Sequence changes in a minibinder against an A-kinase anchor protein 7-like phosphoesterase domain

The starting design is a 72-residue minibinder that lays two helices against an A-kinase anchor protein 7-like phosphoesterase domain-containing protein from Eubacteriales. Structures and outcomes alike come from computational prediction, not from measurement.

Target sequence: MKYYLVAMFDDNSYEYVEGLQKSINRKYKLSNNNTLPKPHIILDVIVDPDLDKFEEIVEKILRPYKKFKVELNGLSYIDQNNKNFNFKIENKGYIIRIARNINSTLKLSGFNVKEIEDQWNLHVPLANNNLASKTQNSKEYTATIDKIKTLTPYTLAKIDRFELWKSINNKKKTVVQTFSLRDC

Starting design: GEDDEAAAAADDEEEEELERRHRRRLRASLRAAEKLLEEAERRAKKGGDEDDEELAEILRFIISYFRRQLSN

Computed backbone of the complex, before any changes:
């Protein structure tokens, strides 16, 4: 059973990411019937974790941290075959330090942590374009991506919590644990 | 424990410095988005192109968000 440790945005940043996603998808017809979970940043994938031990480790690592900001800097895609779109997260500051610390500590503690392709290229999934790739020519798809990239200038977004998600099946996720960060 | 708390306090101060630098960059991004909006609106008026008006709508959303971020 795969579990996903994710960083989550505060309400204001979530509204931005979701709002922009909706506007772009409507304008450029990039997704059809696409159901994505709330905007999130995947940090780790863990197979069959000891949930009590996992919670203890992650809570201890996160305890000294307050809510913090990440840099959203443009669009990218990871899966060339599926043409998935993502917001790029700059790999610096608290997010990368926390991510590396949790990943290393889980591995040293004996958790079955799966290797993630481009582990430290953090991003926010925006769209799964399976249907878009079938209905658009490669040239038109590339031109659409270029236009979208000009619409997502640099900004900041705020992380207010981490969550552990349980994958029940390919399209369902259940929040199993929540690790809220403090205001101050 | 005490070393961990001191490191966290130093990280908090570093985060605040980072935020101040990024506010300047955010202002620059806002100005760039506003310029793009002016251009899109001019093209939409000139040609009446639906694509330019839709682009302008997306830019207005982005600008509204950036202004909220800066007003805190």
């Amino acid at each position: 059973m795969k579990y996903y440790l994710v960083a989550m945005f505060d309400d204001n940043s979530y509204e931005y990411v979701e709002g922009l996603q909706k506007s772009i998808n409507r304008k450029y017809k990039l997704s059809n019937n696409n159901t994505l979970p709330k905007p999130h940043i995947i940090l780790d994938v863990i197979v069959d974790p000891d949930l009590d031990k996992f919670e203890e480790i992650v809570e201890k690592i996160l305890r000294p941290y307050k809510k913090f900001k990440v840099e959203l800097n443009g669009l990218s895609y990871i899966d060339q075959n599926n043409k998935n779109f993502n917001f790029k997260i700059e790999n610096k500051g608290y997010i990368i330090r926390i991510a590396r610390n949790i990943n290393s500590t889980l591995k040293l503690s004996g958790f079955n942590v799966k290797e993630i392709e481009d582990q430290w290229n953090l991003h926010v999934p925006l769209a799964n374009n399976n249907l878009a790739s079938k209905t658009q020519n490669s040239k038109e798809y590339t031109a659409t991506i270029d236009k979208i990239k000009t619409l997502t200038p640099y900004t900041l977004a705020k992380i207010d919590r981490f969550e552990l998600w349980k994958s029940i099946n390919n399209k369902k996720k259940t929040v199993v644990q929540t690790f809220s960060l403090r205001d101050c | 424990g005490e070393d961990d708390e001191a490191a966290a306090a130093a990280d908090d101060e570093e985060e605040e410095e980072l935020e101040r630098r990024h506010r300047r960059r955010l202002r620059a991004s806002l100005r760039a988005a506003e310029k793009l909006l002016e251009e899109a609106e001019r093209r939409a008026k000139k040609g009446g192109d639906e694509d330019d008006e839709e682009l302008a709508e997306i830019l207005r959303f982005i600008i509204s968000y950036f202004r909220r971020q800066l007003s805190n």

Helix 1 of the binder pairs acidic side chains with target K66, K69 and R97. Helix 2 rests on target Y16, L20, L151 and P153 and forms salt bridges with target R26 and K27. Each candidate is made from, and compared with, the incumbent, the best design so far.

(1) Following D to N at position 12, the binder is predicted to bind about as strongly as before. Binder D12 forms a salt bridge with target K66 and a backbone hydrogen bond to target Y94, whereas the neutral amide only grazes K66. These links appear dispensable, and the incumbent stays.

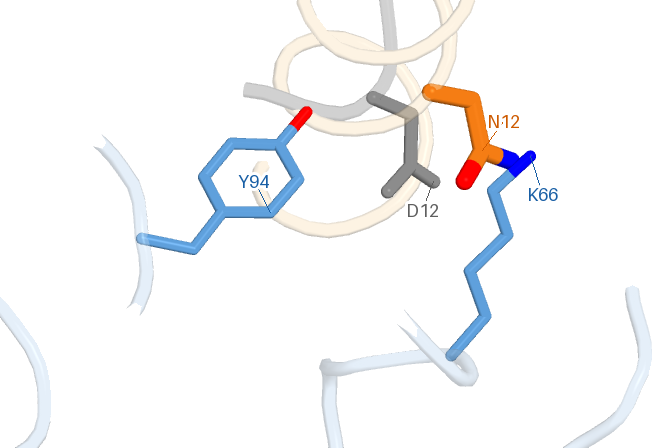
D to N at position 12 near target K66 and Y94, with the old side chain gray, the new one orange and target residues blue. Here and below, any dashes link polar atoms that lie close in one sampled model; the text counts only contacts that most of the models share.

(2) For Q to V at position 69, the model expects binding to hold. The glutamine, in helix 2, only brushes target N12, and valine finds no lasting partner. Binder D11 and E14 lose their salt bridges to target R97 at no evident cost. The change is not kept.

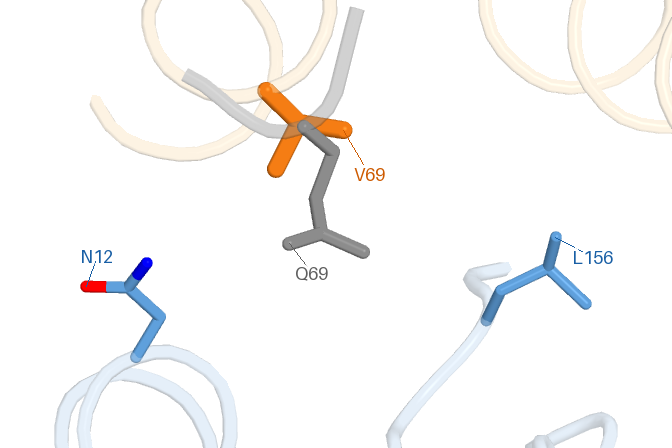
Q to V at position 69, with target N12 and L156.

(3) Modeling suggests that, upon D to V at position 11, I to L at 62 and Y to I at 65, the binder loses affinity. In the incumbent these positions meet target Y94 and R97, L20, and Y16, respectively. The candidate cannot be placed reliably, so no single change can be blamed, and all are dropped.

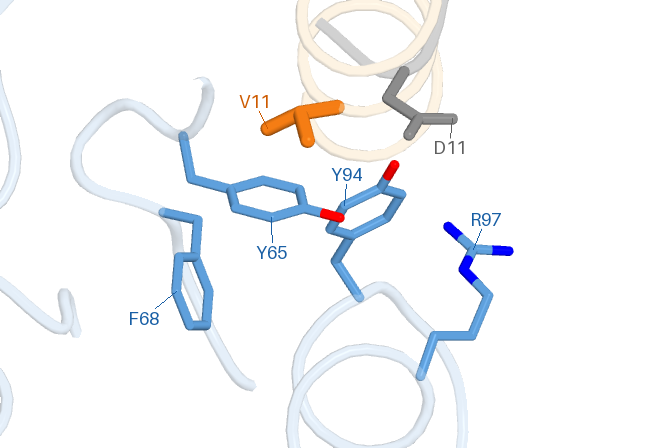
D to V at position 11, with target Y65, F68, Y94 and R97.

(4) Following D to Q at position 11, the binder is predicted to bind more strongly. The salt bridge to target R97 goes, but glutamine hydrogen-bonds to the backbone of target K66 and K67 and lies against K66 and Y94. Binder E14 also gains a hydrogen bond to that tyrosine. The longer amide, which can donate hydrogen bonds, probably suits this exposed backbone better than aspartate. This candidate becomes the incumbent.

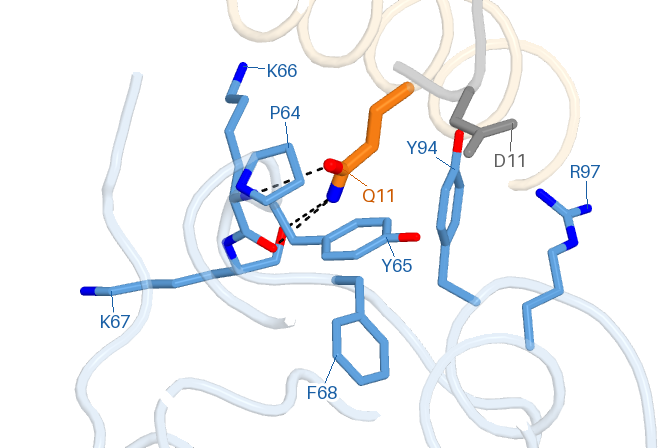
D to Q at position 11, with target P64 through F68, Y94 and R97.

(5) For E to R at position 15, L to P at 18 and L to F at 26, the model expects binding to fall sharply. No dependable pose emerges. Binder E15 had bonded to the backbone of target K69, and binder L18 had touched target E71 and L156. Charge reversal near lysines and a proline within helix 1 are both plausible causes. The incumbent stays.

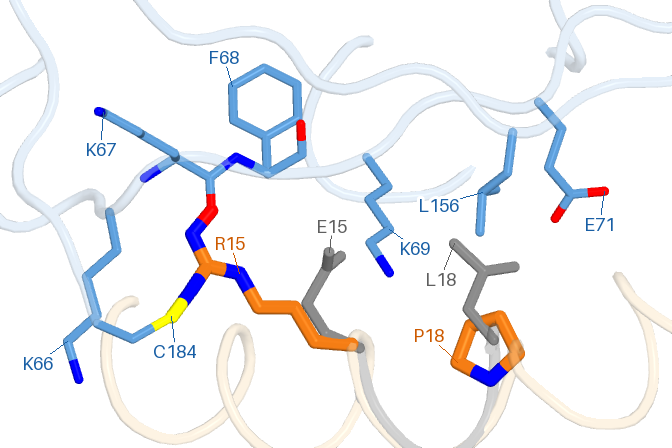
E to R at position 15 and L to P at 18, with target K66 through K69, E71 and L156.

(6) Modeling suggests that, upon A to S at position 8, E to Q at 54 and Y to H at 65, the binder gains affinity. Serine adds hydrogen bonds to target K66, and glutamine stays against target K27 without the salt bridge. Histidine keeps the ring contact with target Y16 and adds a hydrogen bond to target T155. The new bonds may explain the gain, though none is isolated. All three changes carry forward.

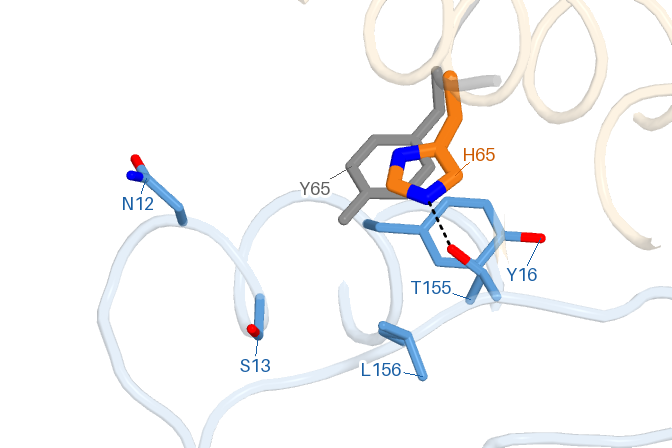
Y to H at position 65, with target N12, S13, Y16, T155 and L156.

(7) Following L to K at position 36, predicted binding is essentially unchanged. The leucine, in helix 1, has no stable partner, while lysine reaches target T152 and the backbone of T150. These added contacts bring no clear benefit, and the change is not kept.

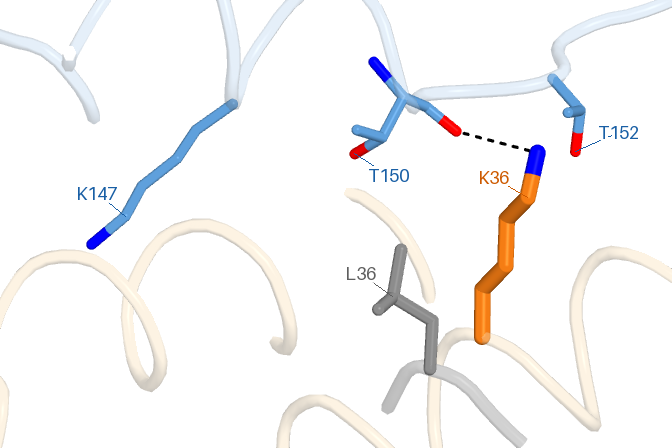
L to K at position 36, with target K147, T150 and T152.

(8) For D to E at position 4, H to L at 22, F to L at 61 and N to E at 72, the model expects binding to rise. Position 4 remains off the interface. Binder L22 retains hydrophobic contact with target Y154 and L156, and binder L61 keeps only target G19 of the phenylalanine's partners. Binder E72 gains a salt bridge to target K69, and binder H65 moves its hydrogen bond to the backbone of target L156. Credit belongs to the set, which becomes the incumbent.

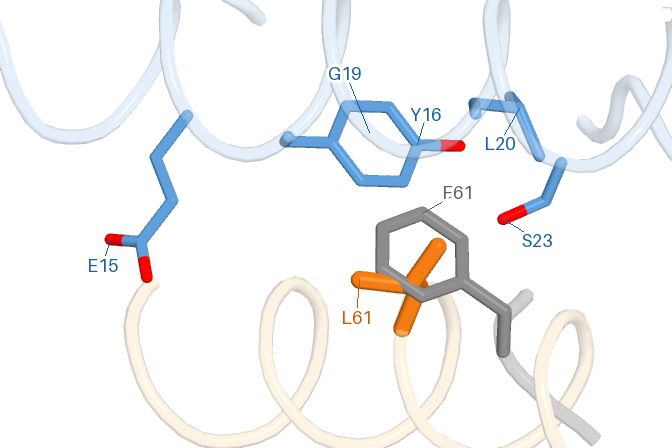
F to L at position 61, with target E15, Y16, G19, L20 and S23.

(9) Modeling suggests that, upon E to Q at position 14, R to H at 25, L to A at 55 and I to W at 62, the binder loses much of its affinity. Its placement becomes uncertain. Removing the charge that pairs with target R97 may matter, as may putting tryptophan where isoleucine meets target L151 and P153. None is retained.

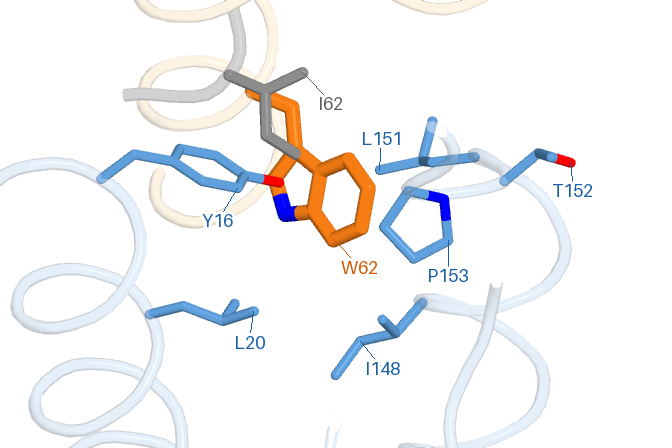
I to W at position 62, with target Y16, L20, I148 and L151 through P153.

(10) Following S to Q at position 8, A to S at 10, E to D at 15 and L to F at 18, the binder is predicted to bind about as well as before. Positions 8, 11 and 15 lose their hydrogen bonds to target K66, K67 and K69, while binder F18, like leucine, only skims target E71. New salt bridges from binder R25 to target E71 and E90 may compensate. The incumbent stays.

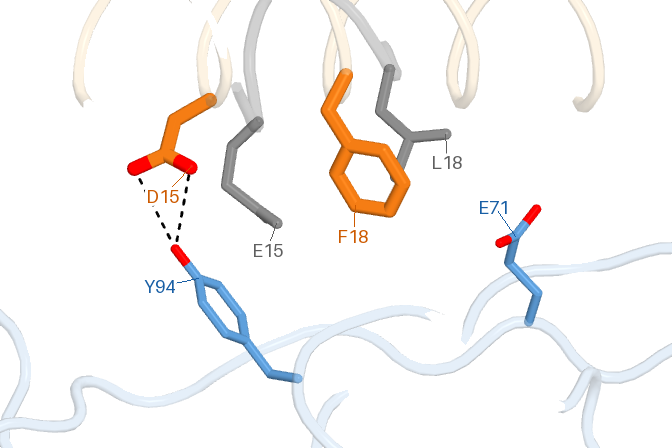
E to D at position 15 and L to F at 18, with target E71 and Y94 and the old binder overlaid on the new pose.

(11) For E to Q at position 15, the model expects binding to hold. Glutamine, like glutamate, lies against target F68 and bonds to the backbone of target K69, so these contacts do not seem to need the charge. The change is not kept.

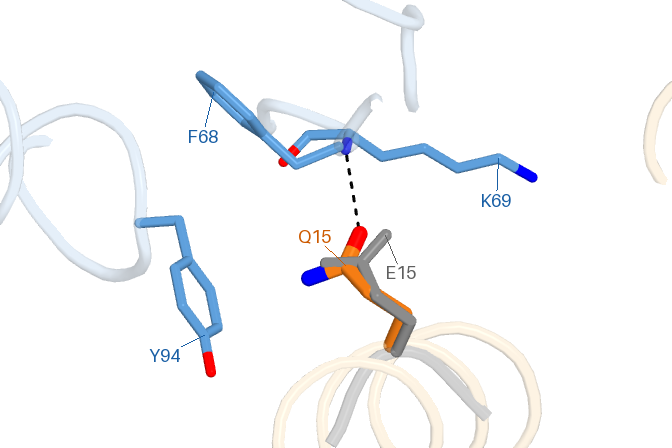
E to Q at position 15, with target F68, K69 and Y94.

(12) Modeling suggests that, upon L to F at position 22, I to F at 58, F to E at 66 and E to Q at 72, the binder retains its affinity. Binder F22 adds contact with target T155, and binder F58 reaches target L20, L75 and I148. Binder E66 trades contact with target P153 and T155 for a bond to the Y154 backbone, and position 72 loses its salt bridge. Gains and losses may cancel, and the incumbent stays.

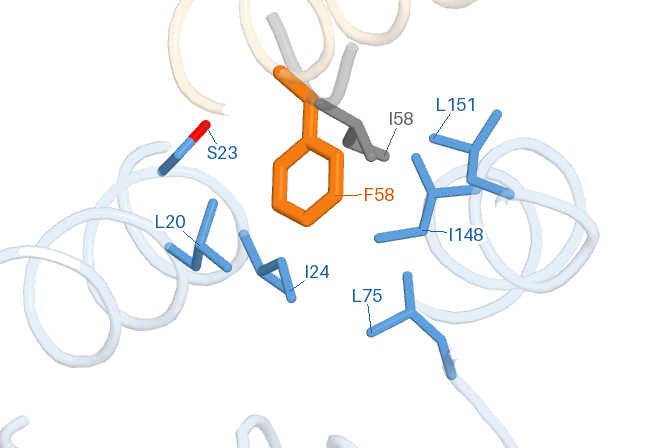
I to F at position 58, with target L20, S23, I24, L75, I148 and L151 and the old binder superposed on the new pose.

(13) Following D to W at position 12, L to N at 26, F to Q at 66 and R to L at 68, predicted binding is far weaker. Positions 12 and 68 lose salt bridges to target K66 and E15, respectively, and positions 26 and 66 loosen their hold on target T155. Since candidates 1 and 12 tolerate losing D12 and F66, the arginine is a reasonable suspect, though unproven here. The set is discarded.

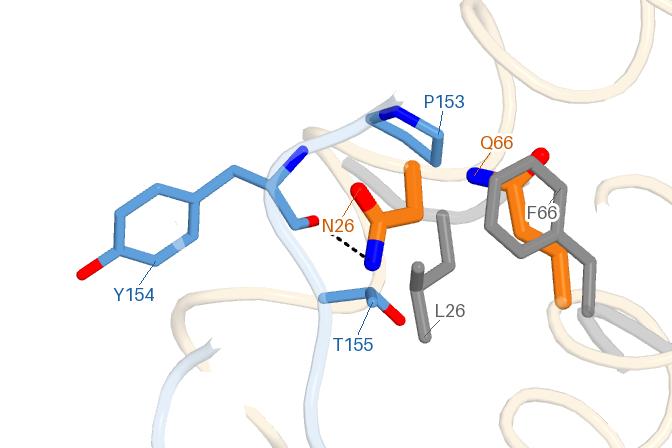
F to Q at position 66 and L to N at 26, with target P153, Y154 and T155.

(14) For S to G at position 8, the model expects little change in binding. Glycine keeps the backbone hydrogen bond to target K66 and loses the side-chain one, suggesting that the hydroxyl contributes little. Serine stays.

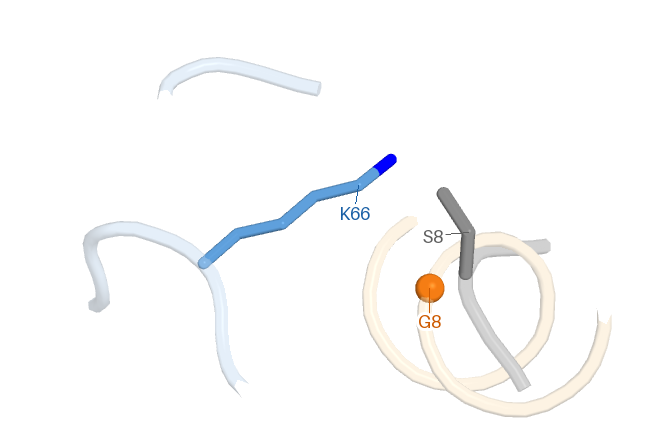
S to G at position 8, with target K66.

(15) Modeling suggests that, upon E to D at position 15, D to E at 51 and I to Y at 62, the binder loses a great deal of affinity. Binder D15 no longer bonds to target K69, and binder E51 leaves target K27 for K147. The tyrosine reaches target Y16 and Y154, while binder I58 and F66 lose contacts. Since candidate 10 tolerates D15, crowding at 62 or the shift at 51 seems likelier to be responsible. The incumbent stays.

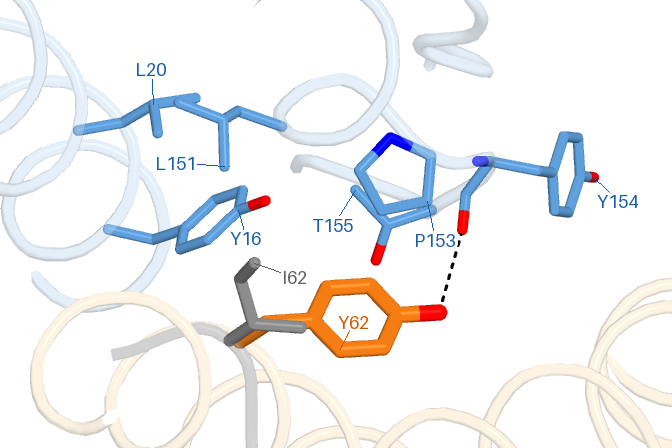
I to Y at position 62, with target Y16, L20, L151 and P153 through T155.

(16) Following Q to D at position 11, L to H at 22 and H to Y at 65, the binder is predicted to bind much more weakly. All three restore starting residues, and the pose moves. Binder D11 loses the bonds to the target K66 and K67 backbone, and binder H22 leaves target L156. Binder Y65 gives up target T155 and L156 for G19 and L20. The result agrees with candidate 4 but does not separate the changes, and none is kept.

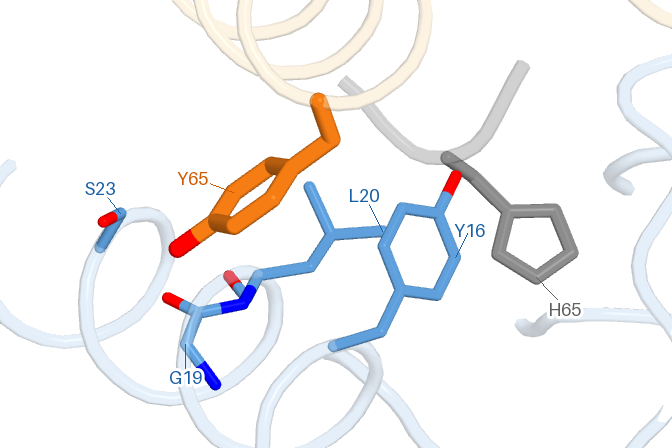
H to Y at position 65, with target Y16, G19, L20 and S23 and the old binder overlaid on the new pose.

(17) For I to A at position 62, the model expects binding to hold. Alanine gives up contact with target L151 and P153, while binder L61 settles against target Y16. Alongside candidates 9 and 15, this suggests that the site accepts a small side chain more readily than a large ring. Isoleucine stays.

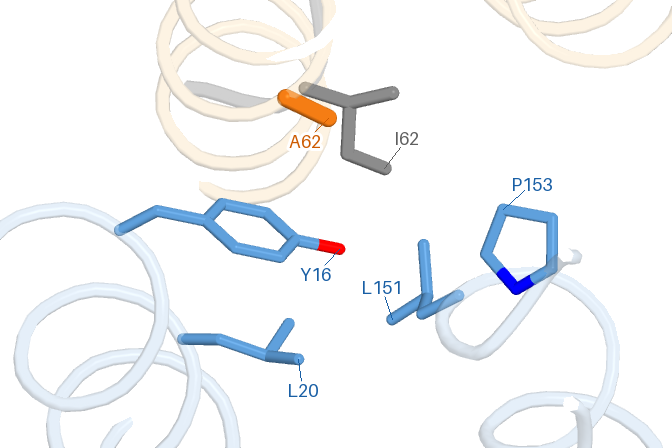
I to A at position 62, with target Y16, L20, L151 and P153.

(18) Modeling suggests that, upon R to K at position 68, the binder suffers a large loss of affinity. Arginine lies against target N12 and forms a salt bridge with target E15, whereas lysine hardly reaches either, and helix 1 loses hydrogen bonds too. Arginine's reach and broad guanidinium group probably matter beyond charge. The bridge alone is an incomplete explanation, since candidate 17 loses it without penalty. The incumbent stays.

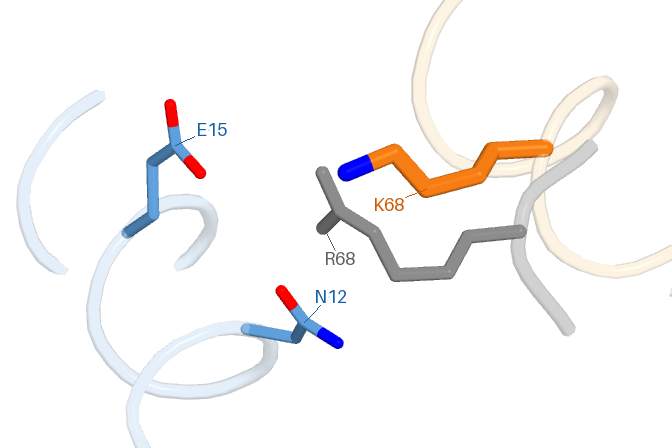
R to K at position 68, with target N12 and E15.

The best design is candidate 8, which includes the changes from candidates 4 and 6 and is predicted to bind far more strongly than the start.

Final design: GEDEEAASAAQDEEEEELERRLRRRLRASLRAAEKLLEEAERRAKKGGDEDDEQLAEILRLIISHFRRQLSE

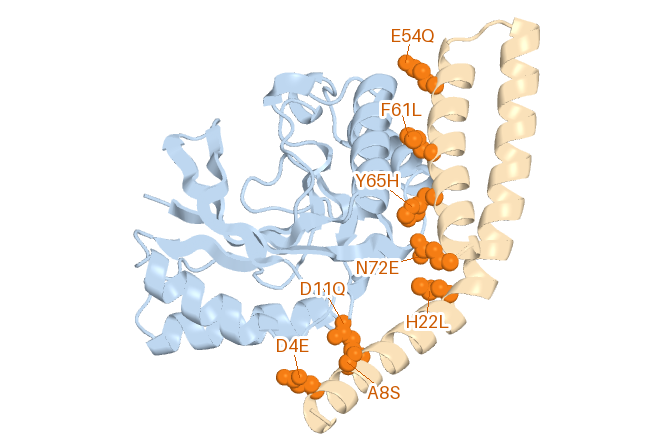
The final complex, with the target pale blue, the binder pale orange and side chains that differ from the start as orange spheres.

The predictions favor glutamine at binder position 11, against the backbone of target K66 and K67, and arginine at 68, beside target N12 and E15. These preferences rest on single changes. Grouped changes support histidine at 65, near target Y16, T155 and L156, along with leucines at 22 and 61 and glutamate at 72. The rest of the modeled interface sets hydrophobic binder I58, I62 and F66 against target I24, L151 and P153, and acidic side chains against the target's lysines and arginines. Positions 8, 12, 15 and 36 tolerate some substitution, and extra contacts alone do not ensure a predicted gain. The predictions disfavor lysine at 68 and, less certainly because other changes accompany them, large aromatic residues at 62, arginine at 15 and proline within helix 1.